# Shaping a nanobody against ParB

An aspartate sits in a loop of the chromosome partitioning protein ParB from a Planctomycetota bacterium, holding out its negative charge to an arginine of our starting nanobody. Around that pair lies the site we will explore, a patchwork of helix, strand and loop.

The target, ParB: MIEGHVFTAVRRDQRLIWKVSRLWELAKDLKPVEISLFEYLNYLDNNFWFIGDEKPTTRNVATHCRKIVAADLRYPILLSAEGDLMDGMHRLAKAWMNNDKTVRTVRFPKTPTPDLVEDLPNR

The starting nanobody: EVQLVESGGGLVQTGDSLRLSCAASGSISSINTMAWFRQAPGKQRELVARVNSDGSTYYADFAKVRFTISRDTAKQTVYLQMSSLRPEDTAVYYCAVFINNHRYWGQGTQVTVSS

In silico complex, binder last:
Amino acid sequence: MIEGHVFTAVRRDQRLIWKVSRLWELAKDLKPVEISLFEYLNYLDNNFWFIGDEKPTTRNVATHCRKIVAADLRYPILLSAEGDLMDGMHRLAKAWMNNDKTVRTVRFPKTPTPDLVEDLPNR
Amino acid sequence: EVQLVESGGGLVQTGDSLRLSCAASGSISSINTMAWFRQAPGKQRELVARVNSDGSTYYADFAKVRFTISRDTAKQTVYLQMSSLRPEDTAVYYCAVFINNHRYWGQGTQVTVSS
């Protein structure tokens, strides 16, 4: 069982799980670059946080606002080799709120292997 | 489970046009964003264009003039009309859809533009 913050993806009948702390360890020597914020606005235009039965209650919204305020834009967002957002949604939201045109990014040259793979009920 | 089926790729000559299509099927109750990406040999996958359910679009700079993205929401199908193709457009083109916080990829379709 992986504890802590994770990035997940679903492929066919499997859930792939990466521990975000491990992603940062693997990214520590990669050079950040500035990329256009407009490339990633789709994440702001899609429901990223309020999945399933989780509702945008006043408390849940305020909690995410607190995380956006606390976000530190000196740290890049982390992208897979395919360009998927692996970590940094609150940093991306903060950059947008600041009216920034670019955001600092680190993109893995190869997507790291998952830390855990779970089978899902098929179909 | 989402399935994405791309079609329309092929070998063409400089100046030709192609129309790519991608149909999404399966458990797809809430697709907001559909997109096309491309990956040339030795390069990283890059966004070409995306379209949201409200019709808003975004194009990469290289695509703004020559490519048009559109979607048919009833069919859950996204199209990429490519005009005035150049050899540098040679790549595997990937369909992508966003469902909640996840992006799902198609298998890709090859576009090869000869000089």

Every structure and binding change here comes from computation, and none has been observed in an experiment. Residues are numbered sequentially along each chain, without an antibody numbering scheme. Swaps always belong to the binder, and each step is compared with the baseline, the best design so far.

## CDR3 and the acidic loop

Does H102W+R103H affect how the binder holds the target? It seems to: predicted binding weakens greatly. In the baseline's CDR3, His102 hydrogen-bonds to the backbone of target Thr8, while Arg103 forms a salt bridge with target Asp84 and bonds to the backbone of target Gly83. The variant cannot be placed reliably. Histidine is shorter than arginine and mostly neutral, and tryptophan is bulky, so either swap could be responsible.

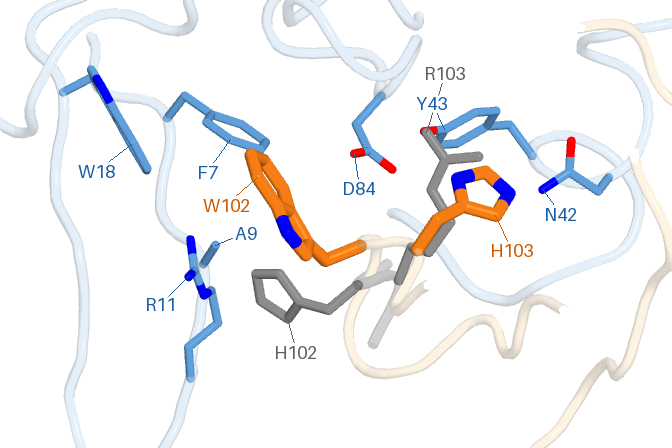
H102W+R103H near target Ala9, Tyr43 and Asp84, with old side chains in gray, new ones in orange and target residues in blue. Each close-up shows one of several predicted models, with close polar atoms joined by dashes; only those that persist from model to model count as bonds in the text.

Is binding gained or reduced with N100T+R103N? Reduced, and sharply, the model says. Binder Asn100 rests against target Ile51 in the baseline, but again the variant has no trustworthy arrangement to inspect. Asparagine at 103 cannot make a salt bridge. Since both steps remove that arginine, suspicion falls there, though neither changes it alone.

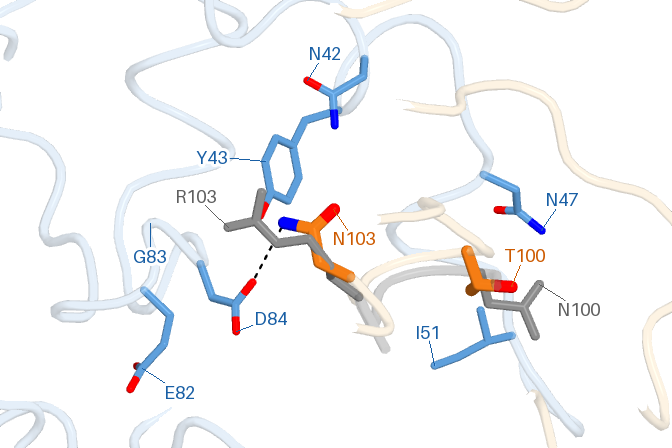
N100T+R103N beside target Ile51, Gly83 and Asp84.

## The helical face and the edges of CDR3

Is binding impaired by R50Y? Not at all; it is predicted to improve. In CDR2, Arg50 lies against target Asn42 and hydrogen-bonds to the backbone of target Phe38 and Glu39. Tyr50 keeps the Asn42 contact and bonds to the backbone of Phe38 and Asn42, while binder Thr33 also settles against Asn42. A rigid ring tipped with a hydroxyl may fit this helix better than a flexible charged chain. R50Y joins the baseline.

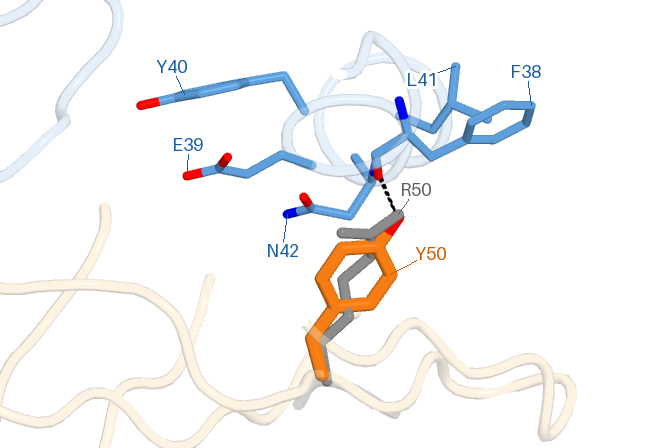
R50Y beside target Phe38, Glu39 and Asn42.

Can we order Y104N without worrying about losing binding? No, expect a large drop. Tyr104 in CDR3 only grazes target Val10, and Asn104 has no lasting partner. Yet the whole binder shifts, and its Asn32, Thr33 and Gln44 lose interactions. So faint a contact hardly explains this; perhaps a small polar residue here unsettles the loop itself.

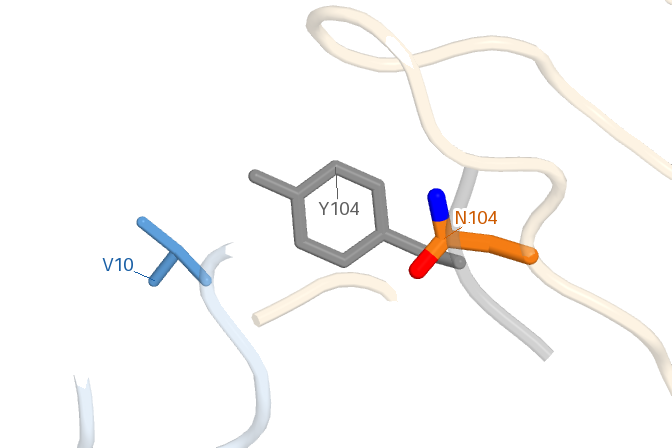
Y104N near target Val10.

Does the Y50N+N52M variant outperform the baseline? No, it falls far behind in the prediction, with no dependable binding geometry. These CDR2 swaps remove both the ring against target Asn42 and the amide that hydrogen-bonds to target Asp45. Asparagine probably lacks tyrosine's reach, and methionine cannot donate a side-chain hydrogen bond, but we cannot divide the blame.

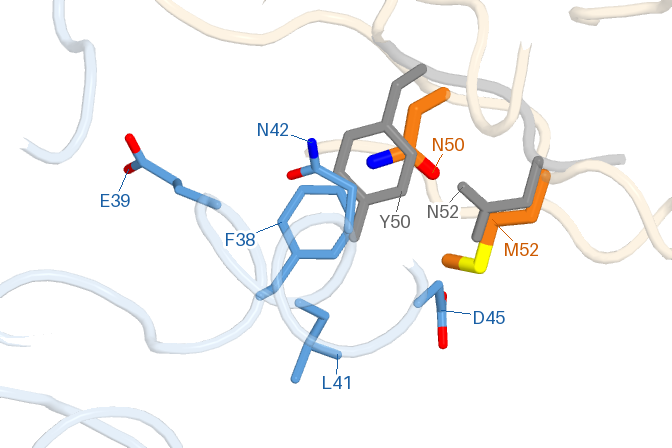
Y50N+N52M facing target Phe38, Asn42 and Asp45.

Does T33Y+F98H make a difference to binding? Apparently so: modelled binding is much weaker. In CDR1, Thr33 hydrogen-bonds to target Asn46, whereas Tyr33 bonds to target Asn42. In CDR3, His98 keeps phenylalanine's contact with target Tyr43 and adds a bond to Asn46. The contacts look respectable and do not explain the loss. Crowding at 33 or burial of a polar ring at 98 might.

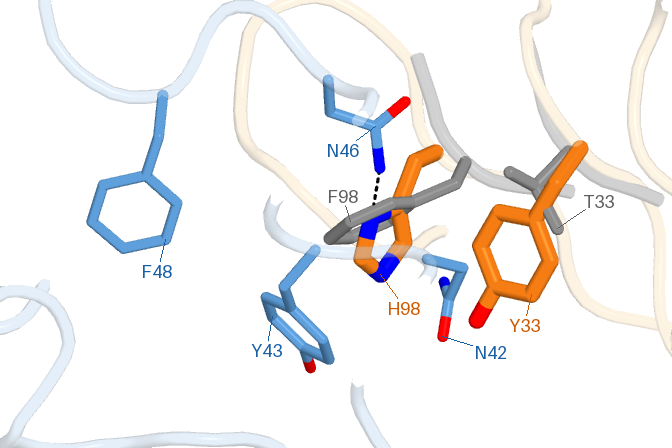
T33Y+F98H among target Asn42, Tyr43 and Asn46.

Do we gain or lose binding with F98T? We lose a great deal, by the calculation. Binder Phe98 leans on target Tyr43, while the smaller threonine merely brushes target Asn42 and Asn46. Binder Arg103 also loses its packing against target Asp84. This swap comes alone, so we can infer that the phenyl ring matters, perhaps both filling space and supporting CDR3.

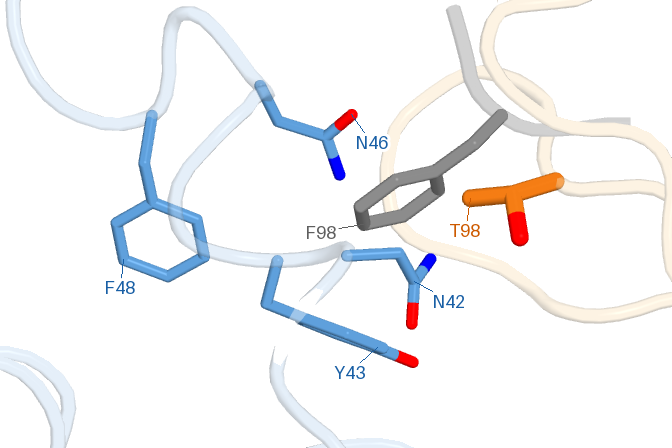
F98T beside target Asn42, Tyr43 and Asn46.

## The CDR3 tip and the CDR2 flank

Does N100I+N101W impair binding? Yes, severely, according to the model. Like the asparagines they replace, Ile100 touches target Ile51, and Trp101 touches target Phe48 and Ile51; the tryptophan also reaches target Thr8. Greasy side chains seem a natural match here, but binder Asn32, Thr33 and Gln44 lose interactions elsewhere. The added bulk may pry the rest of the binder out of position.

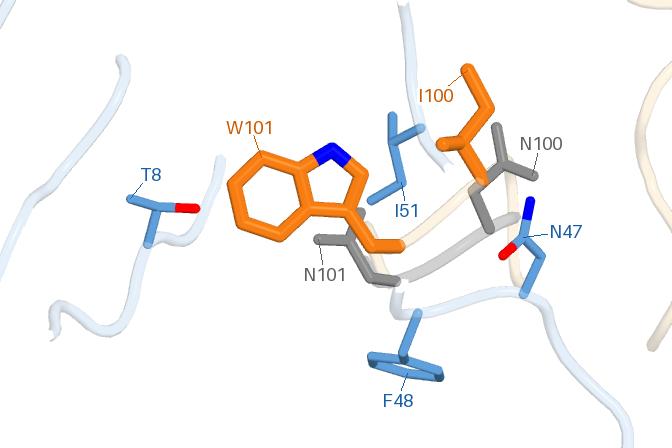
N100I+N101W near target Thr8, Phe48 and Ile51.

Could we order Y58E and count on keeping our binding? No, it is predicted to drop. Tyr58 in CDR2 covers target Phe38 and Glu39, while glutamate only skims target Phe38 and Leu41. Binder Glu46 ends up near the like-charged target Glu39, and framework bonds to target Arg107 and Phe108 disappear. Losing the ring's broad surface is a plausible cause.

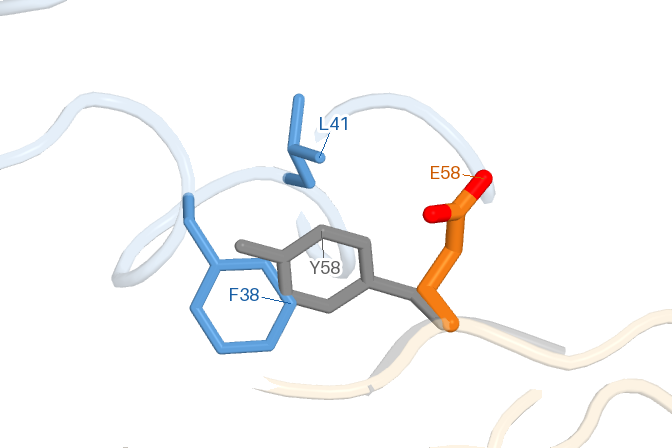
Y58E near target Phe38 and Leu41, with the old binder superimposed on the new pose.

Does N52T+N101Q beat the baseline? No, its computed binding is weaker. In CDR2, Thr52 still touches target Asp45 but lacks asparagine's hydrogen bond. In CDR3, Gln101 keeps target Phe48 and lets go of Ile51. Both swaps look conservative, yet each gives something up, suggesting that side-chain length matters as well as polarity.

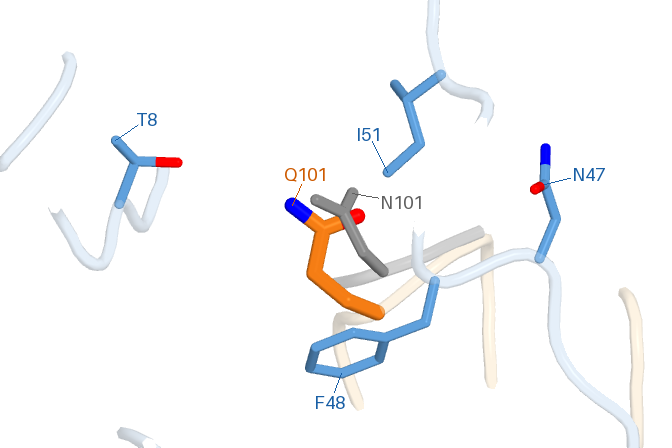
N101Q beside target Phe48 and Ile51.

## CDR3 along the target strand

Does N101D+H102Q change how well the binder binds? It seems to: predicted binding improves. Asp101 keeps asparagine's contacts with target Phe48 and Ile51, and its backbone now hydrogen-bonds to that of target Asn47. His102 simply rests on target Ala9 and Val10, whereas Gln102 bonds to the backbone of target Thr8 and Val10 and to the Thr8 side chain. A flexible amide can both donate and accept, which suits an exposed strand edge. The credit belongs to the pair, and both swaps enter the baseline.

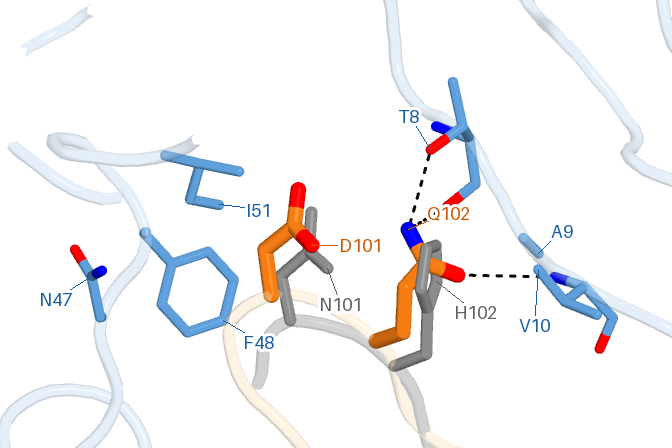
N101D+H102Q beside target Thr8, Val10, Asn47, Phe48 and Ile51.

Is binding raised or lowered by N32S+Q102H? Lowered greatly, in the model. In CDR1, Ser32 gains a hydrogen bond to target Asn46, which Asn32 hardly reaches. His102 returns to resting on target Ala9 and Val10, giving up glutamine's bonds to the strand. That sacrifice is the likelier cause, although the serine's part is not isolated.

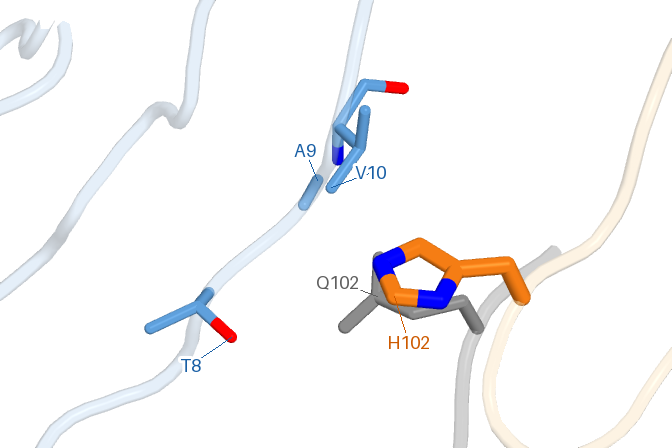
Q102H along target Thr8, Ala9 and Val10.

Does binding suffer with F98L+Q102T? Yes, the predicted loss is large. Binder Leu98 touches target Asn42 and Asn46 as well as phenylalanine's partner, Tyr43. Thr102 keeps target Val10 but none of the strand hydrogen bonds, and binder Asp101 loses its backbone bond to target Asn47. Threonine may be too short, and leucine may be a poor stand-in for a flat ring.

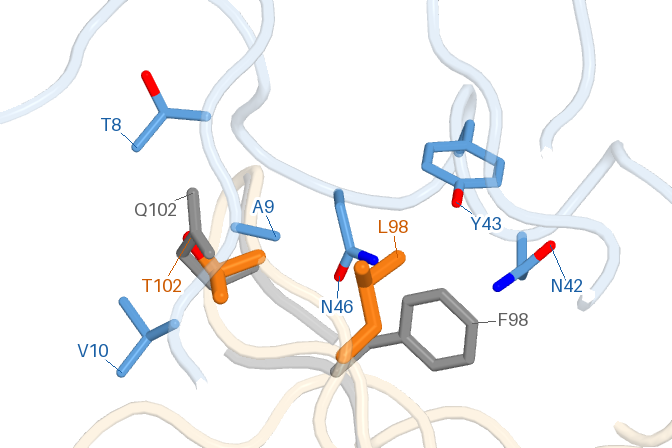
F98L+Q102T near target Thr8, Val10, Asn42 and Tyr43.

## Across the helix, loop and rim

Is Y50V+R103H safe to order without losing binding? No, binding is expected to fall steeply, and the model finds no convincing way to seat the variant. Valine at 50 has no hydroxyl for the backbone of target Phe38 and Asn42. Histidine at 103 is unlikely to replace arginine's salt bridge to target Asp84 or its bond, in this baseline, to the backbone of target Glu82. Either loss might suffice.

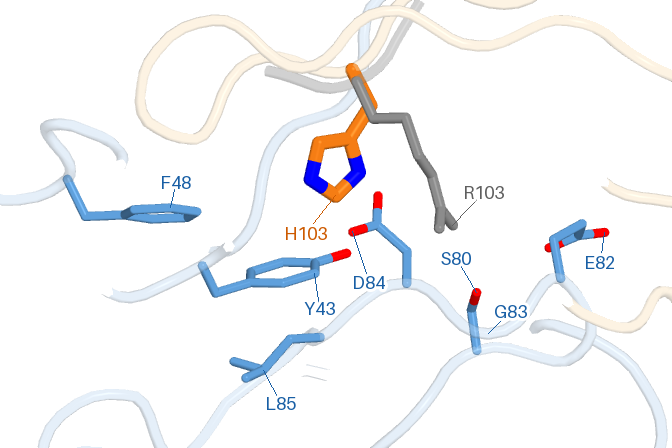
R103H near target Glu82, Gly83 and Asp84, with the variant superimposed on the earlier design's pose.

Does the N32Q+Y104V variant outdo the baseline? No, the two are predicted to perform alike. Binder Gln32, like asparagine, scarcely meets target Asp45 and Asn46. Val104 gives up tyrosine's contact with target Val10, so that contact appears dispensable. Recall that asparagine at 104 also lacks it and fares much worse: hydrophobic character may be what the loop needs. The baseline stays.

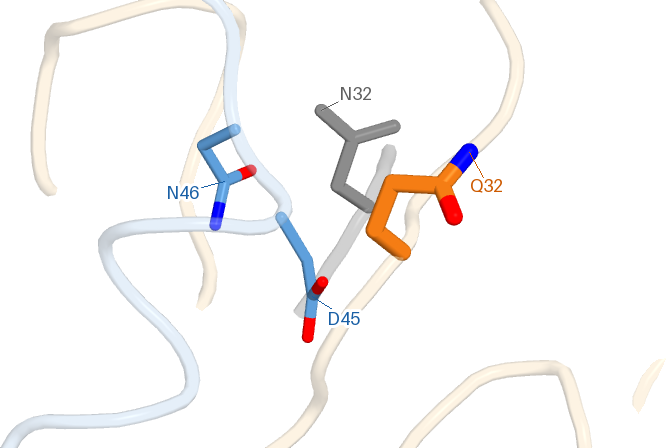
N32Q near target Asp45 and Asn46.

Does Y104F affect binding? It doesn't appear to in the prediction. Binder Phe104 lies against target Val10 just as tyrosine does. Only the hydroxyl is gone, so it probably contributes little, and the baseline keeps its tyrosine.

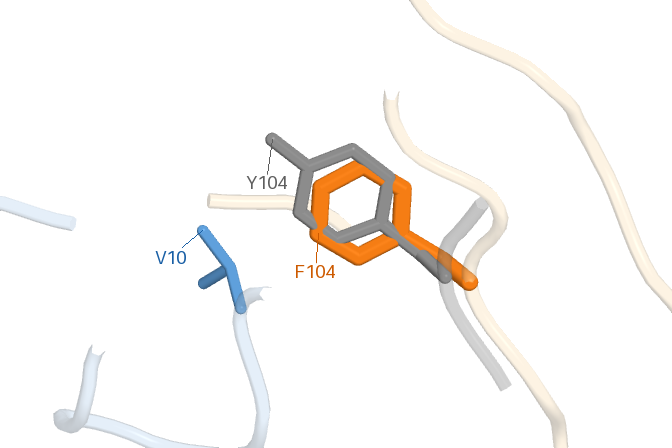
Y104F beside target Val10.

Is binding gained or reduced with Y58S? Reduced, the model predicts. Where binder Tyr58 covers target Phe38 and Glu39, serine makes only glancing contact with Phe38. Framework Gln44 and Arg45 lose bonds to the target's Arg107 to Pro109 stretch. Since neutral serine and charged glutamate both do worse, the missing ring is a better explanation than charge.

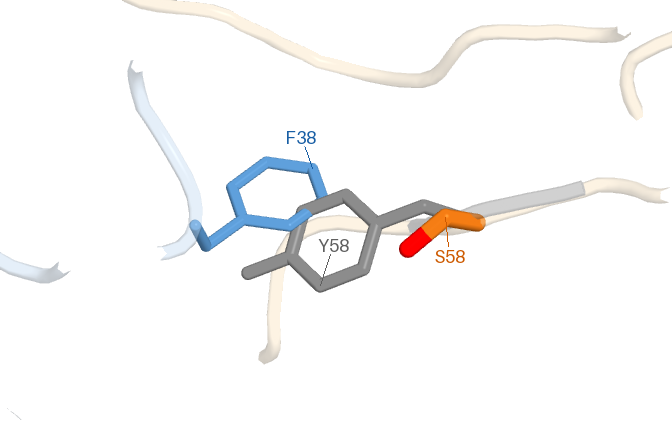
Y58S near target Phe38, with the old binder superimposed on the new pose.

## What this target wants

The best design carries R50Y+N101D+H102Q. It is predicted to bind far better than the start, with a confidently modelled interface.

Its sequence: EVQLVESGGGLVQTGDSLRLSCAASGSISSINTMAWFRQAPGKQRELVAYVNSDGSTYYADFAKVRFTISRDTAKQTVYLQMSSLRPEDTAVYYCAVFINDQRYWGQGTQVTVSS

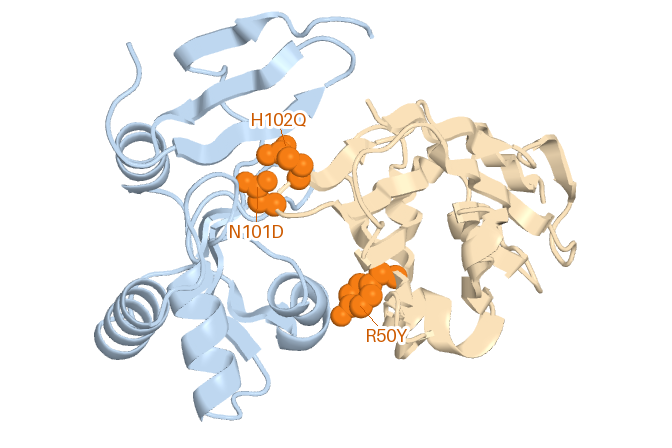
The final complex, with the target in pale blue, the binder in pale orange and the side chains changed from the start as orange spheres.

Along the target's helical face, the predictions favor aromatic side chains on the binder: Tyr50 against Asn42 with its hydroxyl toward the backbone, Tyr58 over Phe38 and Glu39, and Phe98 against Tyr43. Shrinking 58 or 98 is costly even as a lone swap. Binder Thr33 and Asn52 are best left alone, though they change only in pairs.

On the loops and strand, the predictions favor well-placed polar groups. Binder Asp101 and Gln102 together link to the target's Asn47 backbone and its Thr8 to Val10 strand. Arg103 supplies length and positive charge for target Asp84, and every pair that removes it fares very badly. Framework Gln44 and Arg45, never swapped, hold the target around Arg107.

There is more freedom at binder position 104, where tyrosine, phenylalanine and valine all appear acceptable but asparagine does not, and at 32, which seems to tolerate glutamine. The predictions argue against loading the CDR3 tip with bulky hydrophobic residues, and against trusting a new contact that comes at the expense of those already holding the binder in place.